# Reading an antibody interface, one substitution at a time

The target is an HTH-type transcriptional regulator.

Target sequence: MIDKDIFRKRFDKAIAESGLSQREIARRLGVSPSTITGWLHGRTNVATDQITQISEVLHKDPAWFFTSDSKNDDVIKKLSDNQLTLAMSVDPDITDEQLQQAINYVRFMKEQEDRKNDTNGKN

Starting antibody Fv, numbered sequentially along each chain: VH: QVQLVESGGGVVQPGRSLRLSCAASGFSIRNNEMHWVRQAPGKGLEWVAIIGRGANEKYYADSVKGRFTISRDNSKNTLHLQMNSLRAEDTAIYYCAREAQIDGTDLDTDAMDVWGQGTTVTVSS VL: QSVLTQPPSVSEAPRQRVTISCSGSSSNIGNSDVNWYQQFPGKAPKLLIYYNNQRPSGVSDRFSGSKSGTSASLAISGLQSEDEAYYYCAADDSITGTIVFGGGTKLTVL

Predicted starting complex, target first:
């Protein structure tokens, strides 16, 4: 589960930078303004395909919504659907160090898959 | 006490104009999205228009688009509806309403939590 | 006529439970939250339920709301004569960017 506070803060920032109102963003996304409130207030989760649409409306790369460091905004790159799914599955209370460990583990798992998939389900 | 009071209704001929006003007290309208909703005699509620917190964010029902203009004056704490080219089907009680926010936030709900008592507009030959 | 479909009237005996249905489509109820309003004759509407099932301060817990798919329901338990009113559902329409209402339901307490 993605840390809703990280996404919420980035979403708030993107809305402010866009100059668009919550209602205008809702119209462009094909959702109600109350849906956006639910995302910002944490009542509901944003689906992966909605993040792509939000990114297009707010002129951000999807990865931009999952970084807590504004000085890295310029290096955010496009994410595949699998990368977005992984990012959204991470615990909301994760620290930066725990996030980096999770990233390293995912890289390790990919390397092991490339070497014939002989470990499974162990961290 | 939070209150909305509409004024400016009356009897007019088709093709004429009216300007409705809605005076707010007990809260500042600058912090809320504001609506107009109408009710024809013996009929249900029909949403008419919304103005966002920025005065340039205005949306209208198709039945009034191009004829009605919603506006606000935050310094006077008033909401307005300019109704041009009035038609018989515009005959209704017109309510102003405040959109509710989540407590302690500026997040909108699409729900109207405070309503005025309405002002009557009659368009007849 | 109205975009959201409600029964024109419902009735039930005092202290019983009644439900009022509200049927819409994927562009409104299916894609937004449902609000309910109570209106007594000659009076302005009053917000009764928002976000499908939330009650504003001052609204009795005898009123409850629910939503499933493209339909919503208002339930009123422990009916009292003071509940006789018109009840309207409302939702945002994501295609038109407008708010749509049901036609209203007259509740009679027998």
């Amino acid at each position: 589960m993605i840390d809703k506070d990280i996404f919420r803060k980035r979403f708030d920032k993107a809305i402010a930078e866009s100059g668009l109102s919550q209602r205008e963003i809702a119209r462009r996304l094909g959702v109600s303004p109350s849906t956006i409130t639910g995302w910002l207030h944490g009542r509901t989760n944003v689906a992966t395909d909605q993040i792509t649409q939000i990114s297009e409306v707010l002129h951000k790369d999807p990865a931009w919504f999952f970084t807590s460091d504004s000085k890295n905004d310029d290096v955010i790159k496009k994410l595949s659907d699998n990368q977005l799914t992984l990012a959204m599955s991470v615990d909301p209370d994760i620290t930066d160090e725990q996030l980096q460990q999770a990233i390293n583990y995912v890289r390790f798992m990919k390397e092991q898959e490339d070497r014939k998939n002989d470990t499974n389900g162990k961290n | 006490q939070v209150q909305l009071v509409e004024s400016g209704g009356g009897v007019v001929q088709p093709g004429r104009s009216l300007r409705l006003s809605c005076a707010a007290s007990g809260f500042s309208i600058r912090n809320n999205e504001m609506h107009w909703v109408r009710q024809a005699p013996g009929k249900g509620l029909e949403w008419v228009a919304i103005i966002g917190r920025g005065a340039n964010e205005k949306y209208y029902a198709d039945s009034v688009k191009g004829r009605f203009t919603i506006s606000r004056d935050n310094s006077k704490n008033t909401l307005h509806l300019q109704m041009n080219s009035l038609r018989a089907e515009d005959t209704a009680i017109y309510y102003c309403a405040r959109e509710a926010q989540i407590d302690g936030t500026d997040l909108d709900t699409d729900a109207m939590d405070v309503w005025g008592q309405g002002t009557t507009v009659t368009v007849s030959s | 006529q109205s975009v959201l479909t409600q029964p024109p009237s419902v009735s039930e005996a005092p202290r019983q439970r009644v439900t009022i249905s509200c049927s819409g489509s994927s562009s409104n109820i299916g894609n937004s939250d449902v609000n309910w309003y109570q209106q007594f004759p000659g009076k302005a509407p009053k917000l009764l339920i928002y976000y499908n099932n939330q009650r504003p301060s001052g609204v009795s817990d005898r009123f409850s709301g629910s939503k499933s798919g493209t339909s919503a329901s208002l339930a009123i338990s422990g009916l009292q004569s003071e509940d006789e009113a018109y009840y309207y559902c409302a939702a945002d329409d994501s295609i038109t960017g407008t708010i749509v209402f049901g036609g209203g339901t007259k509740l009679t307490v027998l």

All structures and binding effects here come from computation, not measurement.

## Around the target's R23, S34 and T37

The first candidate makes four substitutions: Y to L at heavy position 59, I to V at heavy 102, S to Y at light 32 and D to S at light 33. Heavy Y59 lies against target R23 and R27 and hydrogen-bonds to E24, while heavy I102 meets T37 and H41. Light S32 grazes target S32, and light D33 hydrogen-bonds to S34. What is the binding outcome?

Prediction: A large reduction. No reliable pose emerges. Losing packing and hydrogen bonds together may be too much, but no single substitution can be blamed.

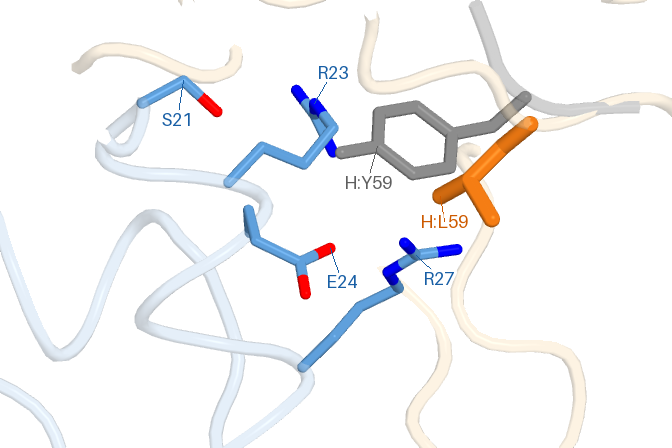
Y to L at heavy 59 near target S21, R23, E24 and R27, with the old side chain gray, the new one orange and target residues blue. These views use one predicted model apiece and draw its polar contacts as dashes; only those that persist from model to model count as bonds in the text.

Heavy L107, in CDR-H3, rests on target T37, L40 and H41. Does L to V at position 107 make a better binder?

Prediction: No, a worse one. The model cannot place the complex with confidence. Valine is shorter and branches nearer the backbone, so it probably covers this helical patch poorly.

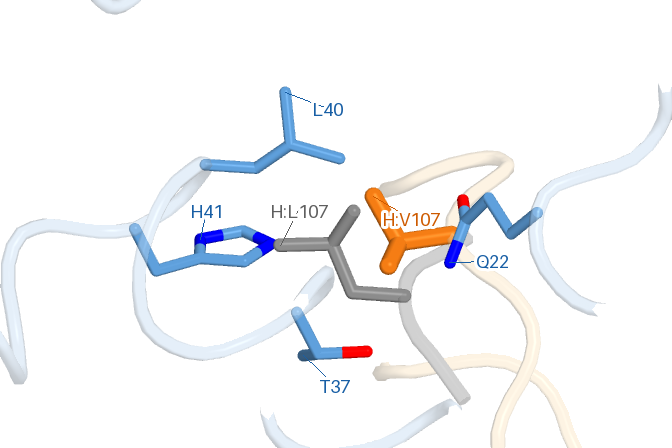
L to V at heavy 107, beside target Q22, T37, L40 and H41.

Light Y51, in CDR-L2, presses against target S34 and R43. Does binding rise after Y to K at position 51?

Prediction: No, it falls. The pose is again uncertain, though a positive lysine beside R43 is a plausible source of repulsion.

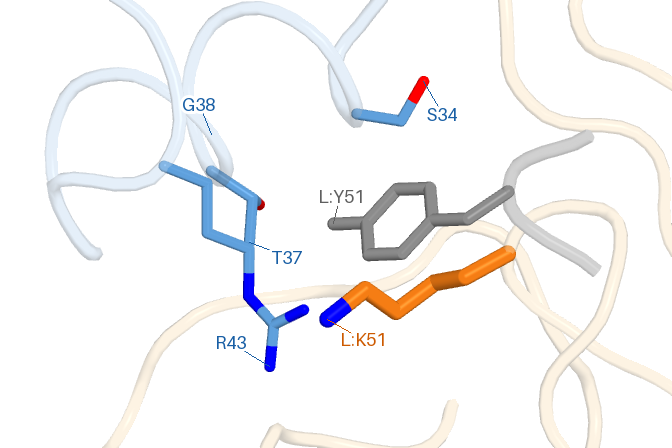
Y to K at light 51, beside target S34, T37, G38 and R43.

Next come E to K at heavy 99, I to A at heavy 102, T to D at heavy 109 and S to K at light 94. Heavy E99 forms a salt bridge with target R23, heavy I102 meets T37 and H41, heavy T109 brushes S34, and light S94 sits on G30 and V31. Does this tighten or loosen the modelled complex?

Prediction: It loosens the complex. There is no dependable pose to inspect. Reversing the charge facing R23 is an obvious suspect, but it is not tested alone. The starting design remains the running best.

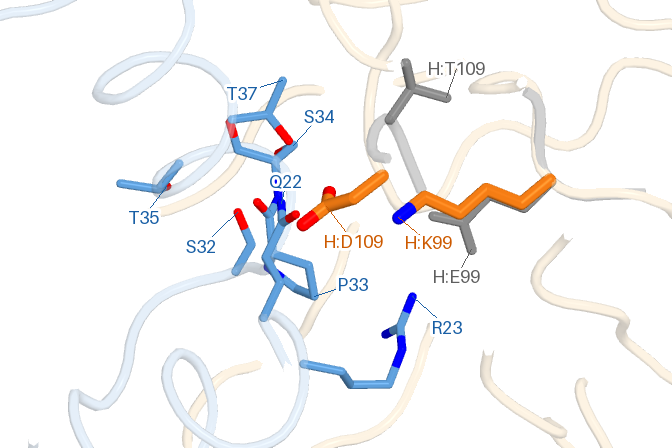
T to D at heavy 109 and E to K at heavy 99, laid onto the earlier pose near target R23, S34 and their neighbors.

## The light chain loops

Light S94, in CDR-L3, contacts the target loop at G30 and V31. Does binding survive S to V at position 94 intact?

Prediction: Yes, and it improves. Valine keeps both contacts and reaches target S32, although light N31 loses its hydrogen bond to the G30 backbone. A small nonpolar side chain seems to suit the surface around V31. This becomes the running best.

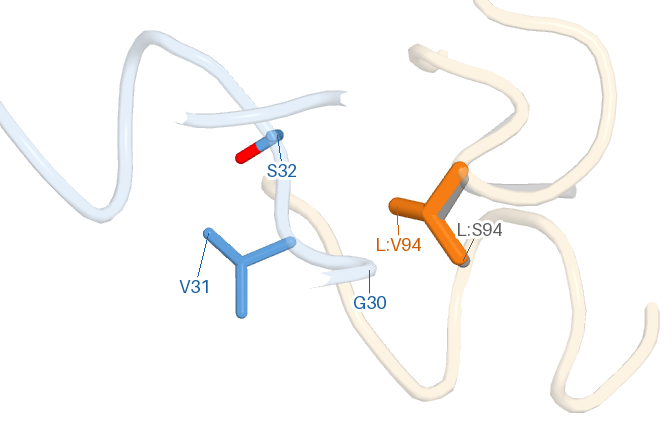
S to V at light 94, beside target G30, V31 and S32.

Light N31 now only skims target S32 and T35, and light G97 has no steady contact. How does binding respond to N to K at position 31 with G to F at position 97?

Prediction: Improved binding. Light F97 settles on target R27, and light K31 makes faint contact with G30, S32 and T35. Heavy Y59 loses its hydrogen bond to E24. A ring against the arginine is a likely benefit, though the two substitutions are not separated. Both carry forward.

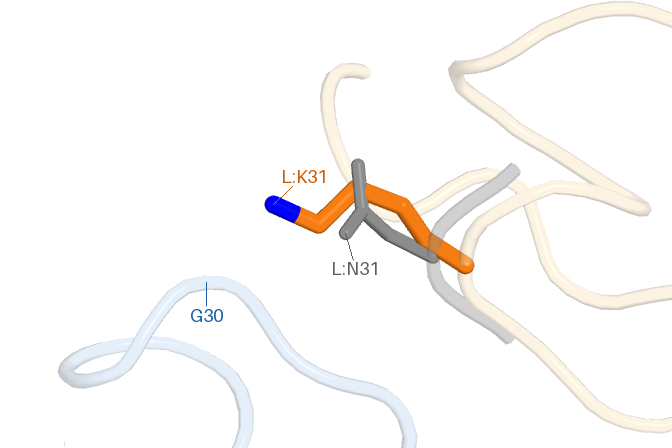
N to K at light 31, beside target G30.

In the running best, light Y51 touches target S34, T37 and R43, and light F97 touches R27. What is the outcome of Y to I at position 51 with F to M at position 97?

Prediction: No meaningful shift. Light I51 keeps only R43, light M97 still meets R27, and heavy Y59 slips off R27. Nonpolar bulk may be enough at both sites, unless opposing effects cancel. Neither substitution is kept.

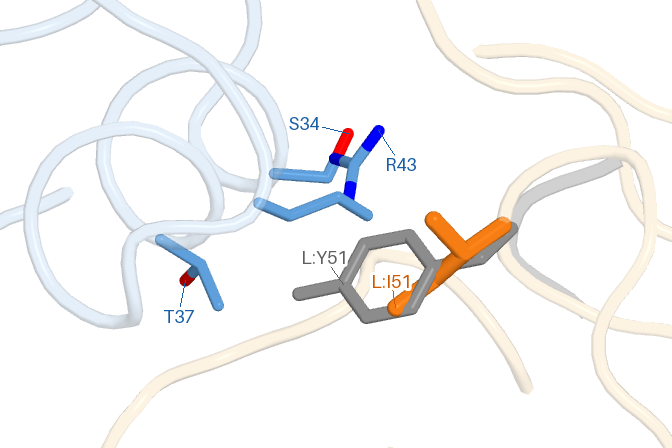
Y to I at light 51, beside target S34, T37 and R43.

## CDR-H3 and its neighbors

Heavy D108 makes backbone hydrogen bonds with target Q22 and T37, and light D92 sits against target S32. Do D to E at heavy 108 and D to Y at light 92 make a better binder?

Prediction: Yes, they do. The longer heavy E108 keeps those bonds and adds packing on Q22. Light Y92 spreads across S32 and P33, while light V94 lets go of S32. Aromatic rings often stack well on proline, but either substitution could be responsible. Both join the running best.

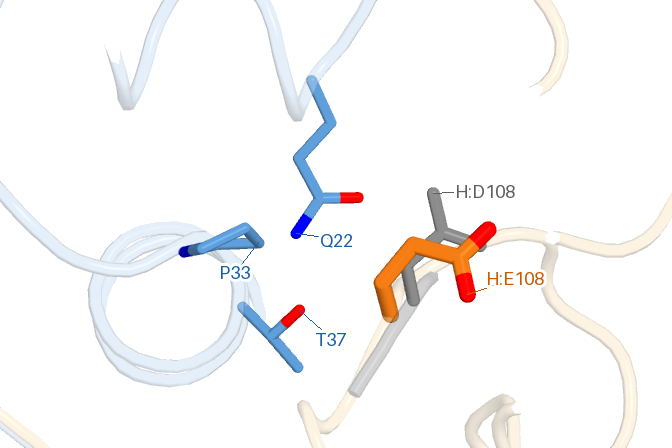
D to E at heavy 108, beside target Q22, P33 and T37.

This candidate changes the heavy chain alone: I to F at position 29, A to G at 55, L to F at 107 and T to S at 109. I29 and A55 have no steady target contact, L107 currently meets target T37 and L40, and T109 grazes S34. Does binding rise?

Prediction: Yes, it rises. Heavy F107 spans T37, L40 and H41, while contacts at the other three positions are unchanged. Heavy E57 gains packing on R23, but heavy I102 leaves T37 and H41, and heavy D110 leaves P33. The larger ring plausibly fills the patch better, though the credit belongs to the group. All four carry forward.

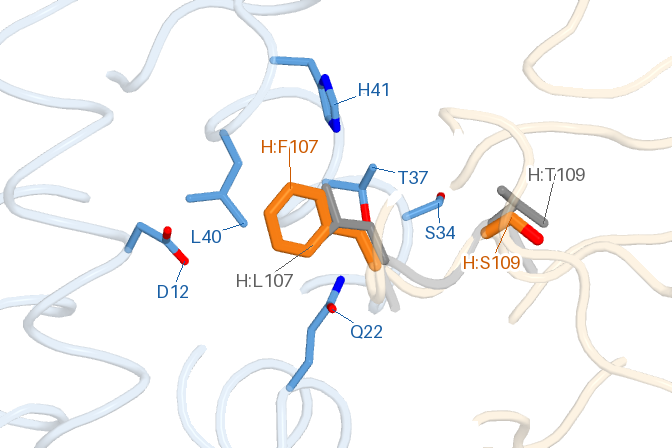
L to F at heavy 107 and T to S at heavy 109, near target Q22, S34, T37, L40 and H41.

## The target's R23 and H41

Heavy Y59, in CDR-H2, lies along target R23 and R27, and heavy D103 rests on H41. In the model, do Y to Q at position 59 and D to N at position 103 tighten or loosen the complex?

Prediction: They loosen it. Heavy Q59 makes no lasting contact, and heavy N103 only skims H41. Heavy D110 trades its hydrogen bond to S32 for a salt bridge with R23 and packing on P33. Losing the ring against two arginines is the likelier cost, though both substitutions shed contact.

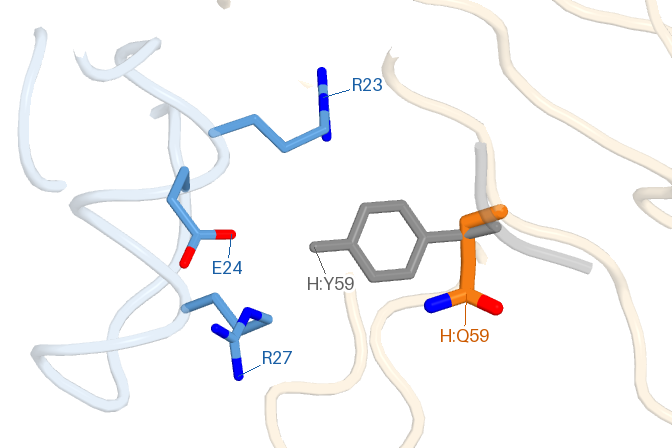
Y to Q at heavy 59, beside target R23, E24 and R27.

Heavy E99 pairs its negative charge with target R23. Does binding survive E to Y at position 99 intact?

Prediction: No, it weakens. Tyrosine touches R23 but cannot form the salt bridge. Heavy I50 loses R23 and heavy F107 loses T37 and L40, despite a new salt bridge from heavy E108 to R43. This site appears to need the charge, and may lack room for a ring.

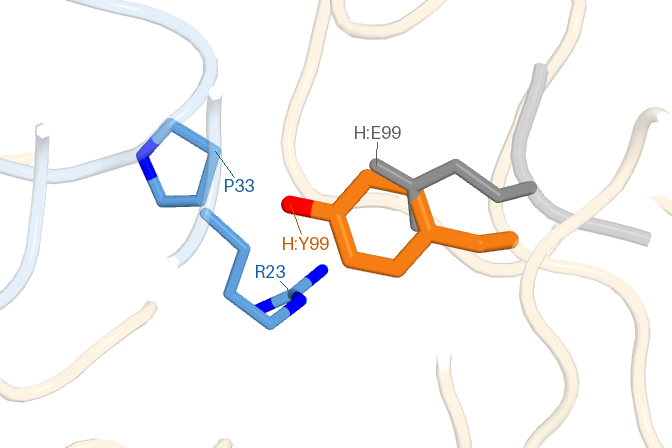
E to Y at heavy 99, beside target R23 and P33.

Heavy F107 covers target T37, L40 and H41, while heavy E108 packs against Q22 and makes backbone hydrogen bonds with Q22 and T37. How does binding respond to F to V at position 107 with E to G at position 108?

Prediction: Impaired binding. Valine touches Q22 and T37 but misses L40 and H41. Glycine keeps only the bond to T37 and may make the loop floppier. The result fits the earlier valine at 107, though here both substitutions could contribute.

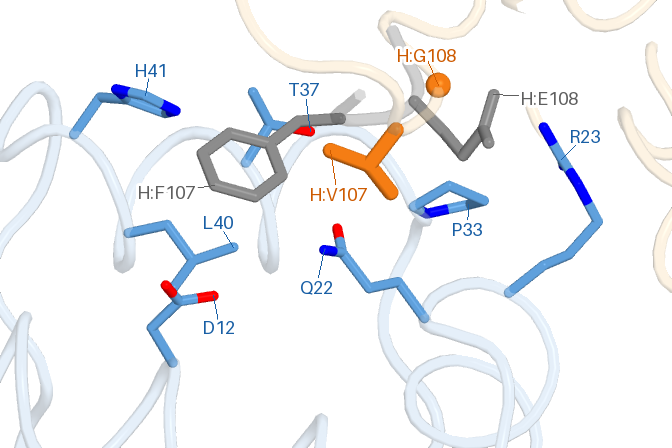
F to V at heavy 107 and E to G at heavy 108, near target Q22, T37, L40 and H41.

Heavy T105 makes only glancing contact with target H41. What is the outcome of T to S at position 105?

Prediction: No meaningful shift. Serine grazes H41 too, suggesting that threonine's methyl group does little here. The running best stays.

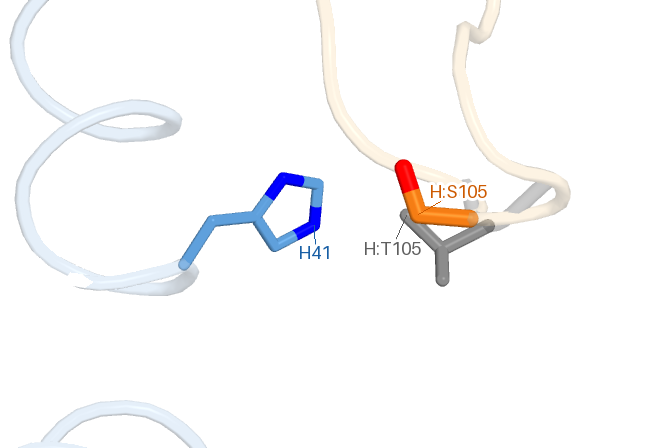
T to S at heavy 105, beside target H41.

## The target's arginines and P33

Heavy I50 packs against target R23, and light Y51 against R43. Do I to Q at heavy 50 and Y to I at light 51 make a better binder?

Prediction: No, a far worse one. Both new residues still touch their arginines. However, heavy E57 loses R23 and its hydrogen bond to the E24 backbone, and heavy Y59 loses R27. Light I51 appeared earlier in a neutral pair, so suspicion falls on polar Q50 unsettling CDR-H2, although it is never tested alone.

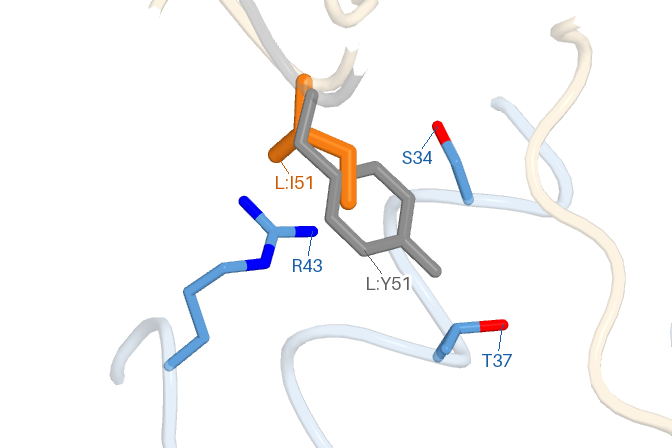
Y to I at light 51, near target S34, T37 and R43.

Light Y92 covers target S32 and P33. Does binding rise after Y to D at position 92, which restores the starting residue?

Prediction: No, it falls sharply. Aspartate keeps S32 but loses P33. Heavy E108 loses its bond to Q22, and heavy D110 again trades its S32 hydrogen bond for R23 and P33. This lone substitution shows that tyrosine matters in the model, probably by covering the proline.

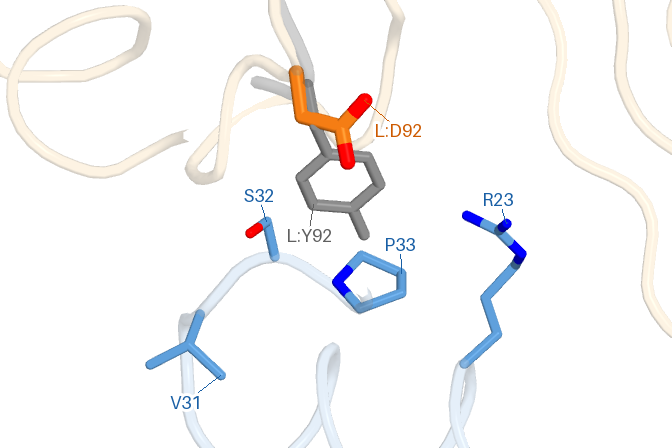
Y to D at light 92, beside target R23, V31, S32 and P33.

## What this target wants

The best design overall is the one that introduced heavy F107. It has a confidently modelled interface and is predicted to bind far better than the start.

Its sequence: VH: QVQLVESGGGVVQPGRSLRLSCAASGFSFRNNEMHWVRQAPGKGLEWVAIIGRGGNEKYYADSVKGRFTISRDNSKNTLHLQMNSLRAEDTAIYYCAREAQIDGTDFESDAMDVWGQGTTVTVSS VL: QSVLTQPPSVSEAPRQRVTISCSGSSSNIGKSDVNWYQQFPGKAPKLLIYYNNQRPSGVSDRFSGSKSGTSASLAISGLQSEDEAYYYCAAYDVITFTIVFGGGTKLTVL

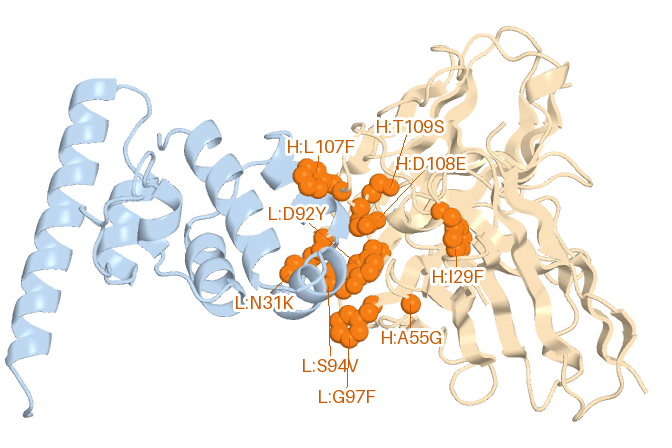
The whole final complex, with the target pale blue, the binder pale orange and side chains that differ from the start as orange spheres.

The predictions favor surrounding target R23 with both charge and packing: acids at heavy 33 and 99, nonpolar I50 and aromatic Y59. The neighboring R27 takes a bulky nonpolar side chain at light 97.

Along the target's G30 to P33 stretch, they favor tyrosine at light 92 and valine at light 94, each supported by a single substitution. The T37, L40 and H41 patch seems to want a large hydrophobic residue at heavy 107. Heavy E108 contacts Q22 and T37, and heavy D110 and light D33 hydrogen-bond to S34.

The predictions argue against valine at heavy 107, lysine at light 51, aspartate at light 92 and giving up the acid at heavy 99. Less directly, they also discourage glutamine at heavy 50 or 59.